Biochemist: The target is a thermonuclease family protein from Candidatus Pelagibacterales, and the site is a patch of its helices and loops.

The target sequence is: MKKLTLGLFSFLFIFLINSSPSLSAKRGIYIEGKIKVIDGDTIKIEGTSIRLFGIDTPEKNQICVNKKNESYDCGSISTITLRRYIGRAKIKCRYTEKDRYGRILGTCYFPYDSSKLSLNRYMVHTGHAVAYKRYSKKYLDSEKWAKDNHLGMWQGNFERPEKWRTKYK

The starting minibinder, 77 residues long, is: MKKVVKILSKLKGYKVSTFEIEGEKYVMLVSEDNNAFIFPEEYAKDLEILKRIASQFGLEITEEELKEIKELVKKKK

This is the structural model for those sequences.
């Protein structure tokens, strides 16, 4: 028992343990790769859908008003803004859970950037998303910054996306 | 690093600001079209890194503006 289990069993067990515990010990799972932007708070990495957790972007048909009092498609602008920011870069996302539709609820970063600035925070800090405070208070400071500096949607008037969705059930 | 941020703030068509989140410093460029680009302040340490950032993020900086930045960075060396 001792000589056989310690020799072969320990190697196999350590090999399997190293693969599994390393991932779970970080209290999250990472996914990284080529990206397709679906809309302002949803991307795909290698075919896997990722919802940017804690933020809310204008809906596909949502209309905002700019600083010149002109209506514009802020849903499309939000999508274009995220796509332009990412450019051709690979994106790395961290998550601990998925929604009931199988989408990763993730926080996404540039792989070479270990800073606190996620794509999630970028979208709120530039005023192209609002903090989704029902799910997270993490981005309230960035929302205040965008509002105080009249950035993105805060240059003019808009309804928060959650309220807008209620109107157009 | 600070010198490049000061140079960037003289670019026509961009408003430059800095901010801090959880102890980390960032530079933000906002175009006249209200497009915003954010990157860590430490990435602004030389022109080659800024050029890669602009290209990688699709940042619209004219060739003339890049030339002005290059000339300003050269004078500081």
């Amino acid at each position: 028992m001792k000589k056989l289990t310690l020799g072969l069993f320990s190697f196999l067990f350590i090999f399997l343990i190293n693969s599994s515990p390393s991932l779970s010990a970080k209290r999250g799972i990472y996914i990284e790769g080529k990206i397709k932007v679906i809309d302002g708070d949803t991307i795909k990495i290698e075919g896997t859908s990722i919802r940017l957790f804690g933020i809310d972007t204008p809906e596909k048909n949502q209309i905002c008003v700019n600083k010149k009092n002109e209506s514009y498609d802020c849903g499309s602008i939000s999508t274009i803004t995220l796509r332009r920011y990412i450019g051709r870069a690979k994106i790395k996302c961290r998550y601990t859970e998925k929604d009931r539709y199988g989408r990763i609820l993730g926080t996404c970063y540039f792989p070479y950037d270990s800073s606190k600035l996620s794509l999630n925070r970028y979208m709120v800090h530039t005023g192209h998303a609002v903090a989704y405070k029902r799910y997270s208070k993490k981005y309230l400071d960035s929302e205040k910054w965008a509002k105080d500096n009249h950035l993105g949607m805060w240059q003019g008037n808009f309804e928060r996306p959650e309220k807008w969705r209620t109107k157009y059930k | 690093m600070k010198k490049v941020v000061k140079i960037l703030s003289k670019l026509k068509g961009y408003k430059v600001s800095t901010f801090e989140i959880e102890g980390e410093k960032y530079v933000m460029l906002v175009s006249e079209d209200n497009n915003a680009f954010i990157f860590p302040e430490e990435y602004a340490k030389d022109l080659e890194i800024l050029k890669r950032i602009a290209s990688q993020f699709g940042l619209e900086i004219t060739e003339e503006e890049l030339k002005e930045i290059k000339e300003l960075v050269k004078k500081k060396k």

How do they meet?

Structural biologist: The binder's strands lay F19, Y26, M28, V30 and I38 across a surface that includes target L117, Y122, H125, W145 and L151. All structures and outcomes here come from computation rather than measurement. Each trial mutates the template, meaning the best binder so far, and is compared with it.

Biochemist: What do I21→L and F37→Y do?

Structural biologist: They are predicted to be tolerated, leaving the template unchanged. Leucine rests against target R121 as its isomer did, and binder position 37 gains only a glancing contact with target R84.

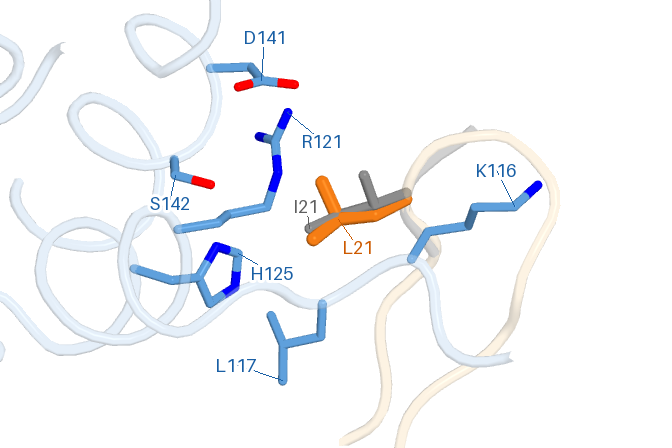
I21→L near target R121 and H125, with the old side chain gray, the new one orange and target residues blue. Each close-up shows one of several predicted models, with close polar atoms joined by dashes; the text follows the consensus of the predictions, so the two can differ.

Biochemist: And I38→N with F57→K?

Structural biologist: Predicted affinity falls sharply, so neither is kept. Binder I38 sat against target L117, Y122, H125 and T126, and F57 against target Y85; now no reliable pose emerges. Polar replacements probably suit these largely hydrophobic contacts poorly, though either mutation could be responsible.

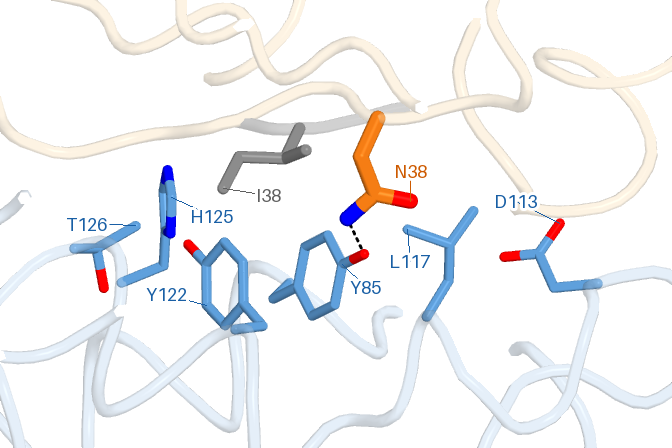
I38→N with target L117, Y122, H125 and T126.

Biochemist: What about E24→V and P40→R?

Structural biologist: The predicted effect is neutral, and the template stands. On the binder's strands, V24 still touches target K116 but loses the hydrogen bond to its backbone, while R40 settles against target D113, as does binder Y43. Gains may offset losses.

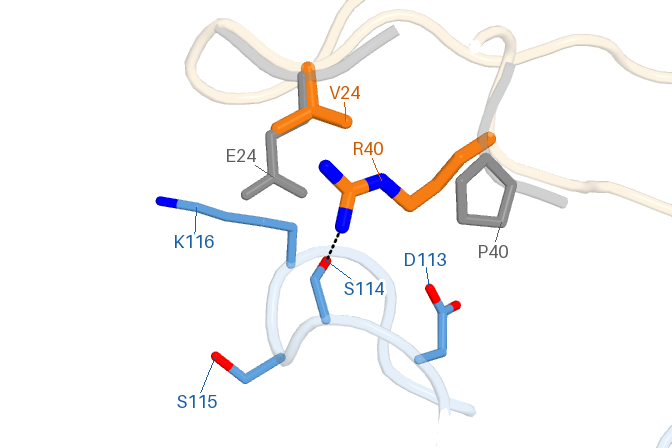
P40→R and E24→V with target D113 through K116.

Biochemist: Suppose I21→L comes with F57→Y?

Structural biologist: Predicted affinity holds about level, so neither is adopted. Binder L21 still meets target R121, and either aromatic ring at helical position 57 lies against target Y85. Elsewhere, binder Y43 gains target D113 while M28 loses target W145.

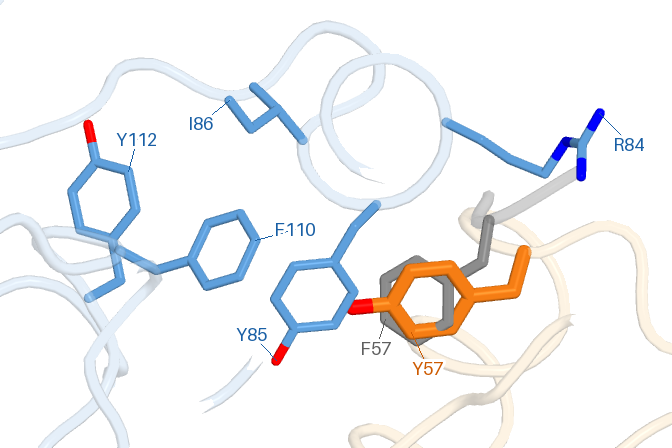
F57→Y with target R84, Y85 and I86.

Biochemist: How do K3→I and N35→Y fare?

Structural biologist: They are predicted to be advantageous, and both enter the template. Binder N35 only grazed target R84; the larger tyrosine lies against it and hydrogen-bonds to its backbone. The pose shifts, and binder D33 forms a salt bridge with that arginine. Position 3 makes no steady contact either way, so Y35 seems the likelier contributor, though it is not isolated.

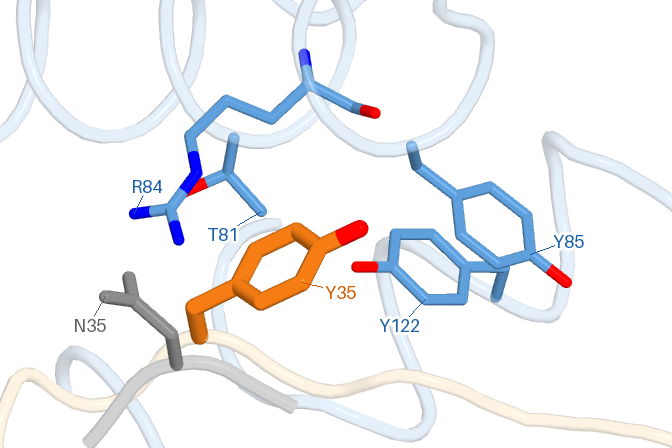
N35→Y with target T81, R84 and Y85.

Biochemist: What follows from I38→W and E42→L?

Structural biologist: The predicted effect is negative, and both are dropped. Tryptophan reaches more of the target, even hydrogen-bonding to its Y85, but the pose moves and binder E24 and Y26 lose their hydrogen bonds to the target backbone at K116 and L117. The bulk may displace that strand. Binder position 42 also loses a faint contact with target S114.

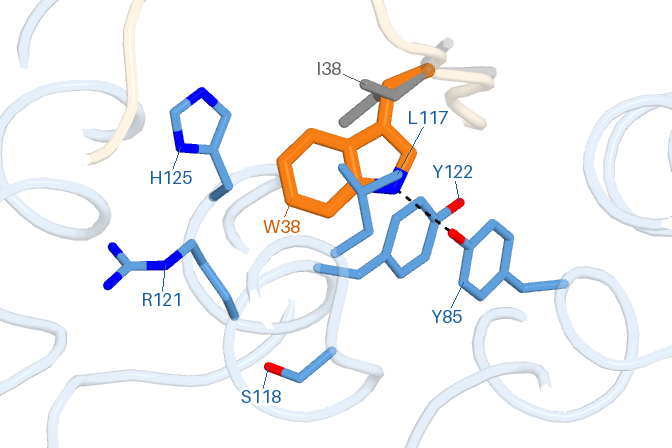
I38→W with target Y85, L117 and Y122, the old binder overlaid on the new pose.

Biochemist: And E22→I with Y35→G?

Structural biologist: That pair is predicted to be severely damaging and is discarded. No dependable pose remains. Binder loop residue E22 only skimmed the target, whereas Y35 engaged target R84. Glycine removes that ring and may loosen the strand, but the mutations' effects cannot be separated.

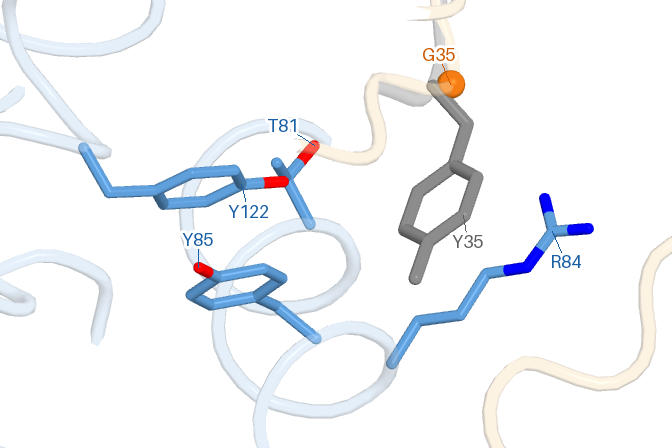
Y35→G with target R84 and Y85.

Biochemist: What about G58→K and E60→K?

Structural biologist: Predicted affinity rises greatly, and both loop lysines join the template. Their own contacts do not explain it: K58 just brushes target R84, and K60 has no steady partner. The benefit may be indirect, since binder Y35, F37 and Q56 gain contacts with target I80, R84 and Y112, respectively, although the binder's D33 salt bridge and E24 hydrogen bond disappear.

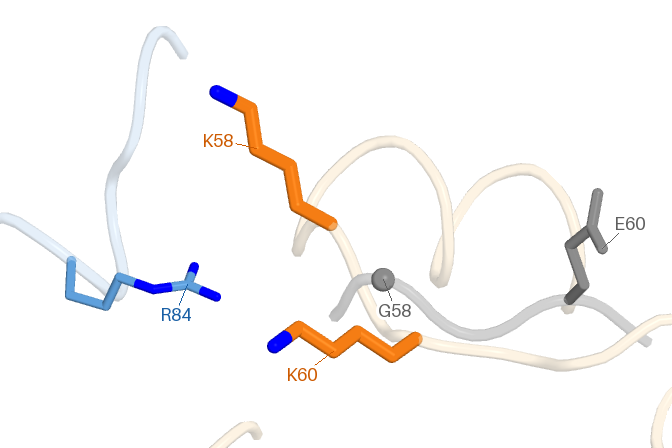
G58→K and E60→K with target R84, the old binder overlaid on the new pose.

Biochemist: What happens with V5→K and Y43→K?

Structural biologist: Predicted affinity falls, so the template stays. In the binder's first helix, Y43 hydrogen-bonded to target D113, whereas lysine merely grazes target S114. Neither residue at strand position 5 makes steady contact, though valine generally suits strands better. Other contacts rearrange too, leaving the cause uncertain.

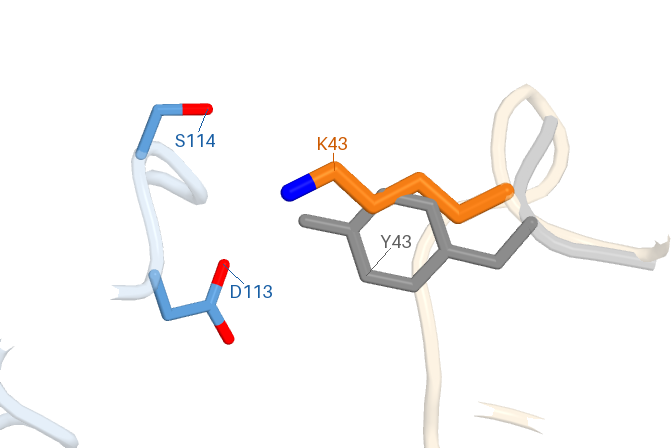
Y43→K with target D113 and S114.

Biochemist: And S9→G, F19→L and Y43→K together?

Structural biologist: The predicted effect is positive, and all three carry forward. Binder F19 lay against target H125 and W145; the smaller leucine scarcely reaches H125. The pose shifts, bringing binder M1, I3 and V5 onto target R121, H125 and W145, respectively, while binder I21 and Y35 give up earlier packing. Perhaps removing the ring makes room for the binder's N-terminus. G9 has no steady contact, and K43 now forms a salt bridge with target D113, so the same mutation can act differently in different company.

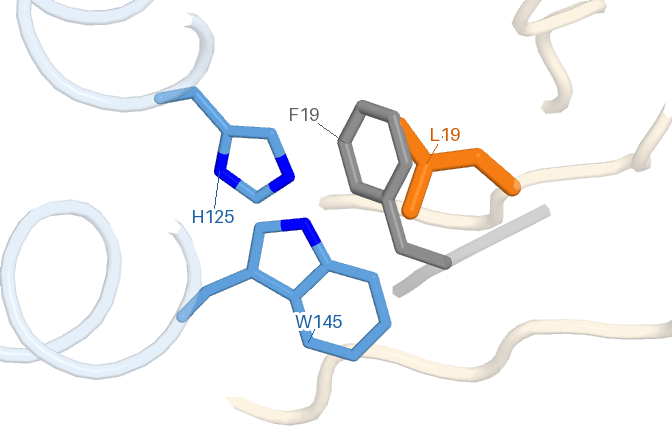
F19→L with target H125 and W145.

Biochemist: What do I3→F and M28→L bring?

Structural biologist: They are predicted to be advantageous and become part of the template. Binder I3 touched target H125 and W145; phenylalanine keeps both and extends to target D141 and S142. Binder L28 meets W145 as methionine did. A ring plausibly fits this aromatic patch well, although leucine may share the credit.

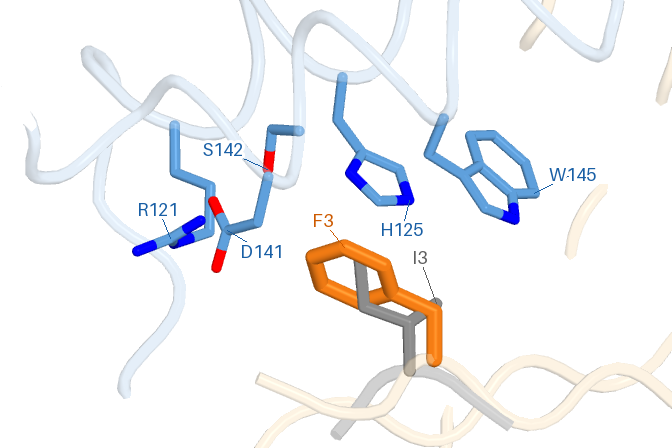
I3→F with target H125, D141, S142 and W145.

Biochemist: How about F3→W and E24→S?

Structural biologist: The predicted effect is strongly negative, and neither is retained. Binder position 3 loses all steady contact, and neighbouring M1 and V5 come off target R121 and W145. Tryptophan may be too large here. The short S24 also loses glutamate's hydrogen bond to the target K116 backbone, so both could contribute.

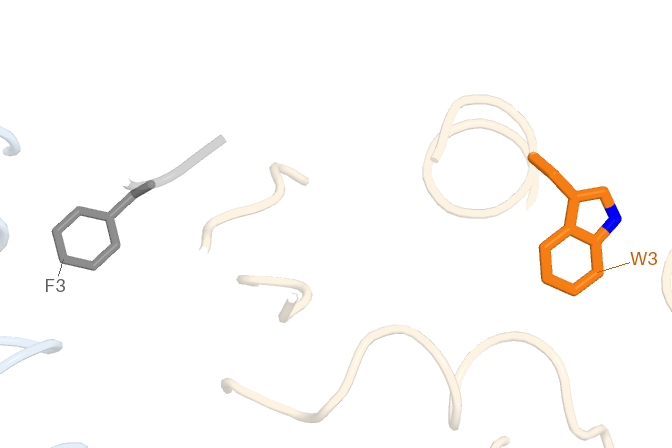
F3→W, the old binder overlaid on the new pose, with no target residue near enough to draw.

Biochemist: And N34→W with K43→N?

Structural biologist: Predicted affinity drops steeply, leaving the template as it is. The binder can no longer be placed with confidence. Its N34 hydrogen-bonded to target K67 and the backbone of target H150 and G152, while K43 paired with target D113. Tryptophan probably disrupts that compact polar network, and asparagine cannot form the salt bridge.

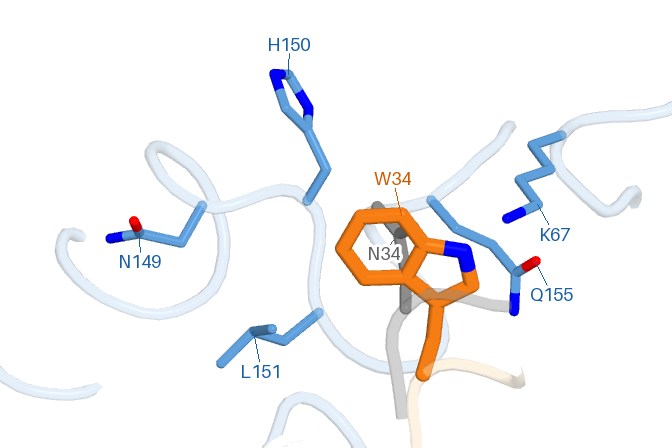
N34→W with target K67, H150 and Q155.

Biochemist: What comes of Q56→R and F57→M?

Structural biologist: These helix mutations are predicted to be tolerated, but are not adopted. Arginine keeps the hydrogen bond to the target backbone at Y85 and loses the one at R84. Methionine still lies against target Y85, suggesting that a ring is not essential there.

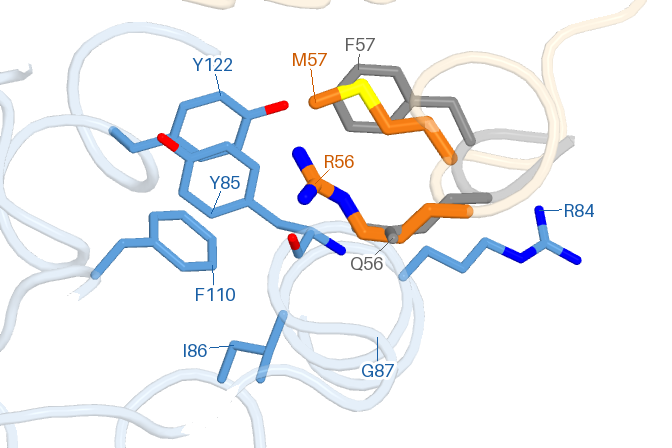
Q56→R and F57→M with target R84, Y85 and G87.

Biochemist: And the binder mutations I7→L, K67→E and K77→Q?

Structural biologist: Predicted affinity is essentially unchanged, and the template remains. None of these positions steadily contacts the target before or after, which probably explains the indifference.

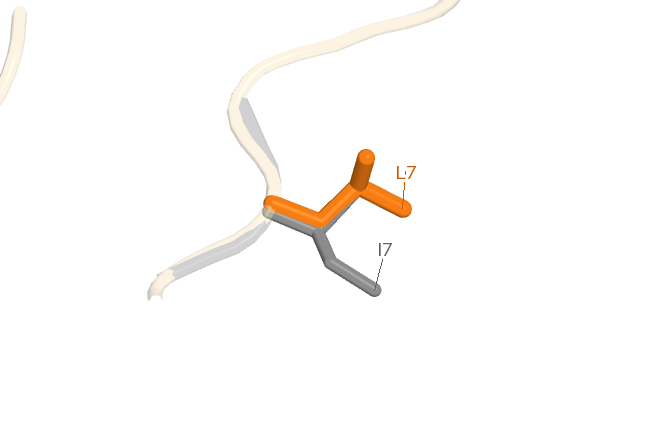
I7→L, with no target residue near enough to draw.

Biochemist: Which design is best overall?

Structural biologist: The one carrying K3→F, S9→G, F19→L, M28→L, N35→Y, Y43→K, G58→K and E60→K. It is predicted to bind far better than the start, with a confidently modelled interface.

Its sequence is: MKFVVKILGKLKGYKVSTLEIEGEKYVLLVSEDNYAFIFPEEKAKDLEILKRIASQFKLKITEEELKEIKELVKKKK

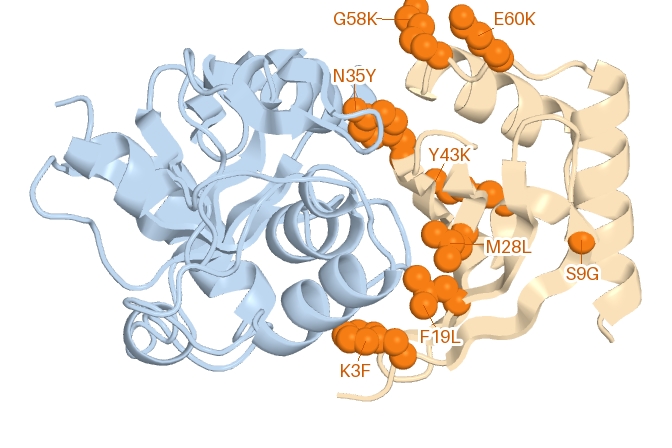
The final complex, target pale blue and binder pale orange, with side chains that differ from the start as orange spheres.

Biochemist: So what does this target want from a binder?

Structural biologist: The predictions favor hydrophobic cover for target H125 and W145, with phenylalanine at binder position 3 supported by V5 and L28. They favor a medium-sized hydrophobe at binder position 38 against target Y122 and T126, and phenylalanine, tyrosine or methionine at 57 against target Y85. Around these, they favor the binder's compact hydrogen-bonding N34, tyrosine at 35, a partner for target D113 at 43, and lysines at 58 and 60, whose benefit remains unexplained. Although mutations always came in combination, the predictions argue against tryptophan at 3, 34 or 38, glycine at 35, and putting asparagine at 38 together with lysine at 57.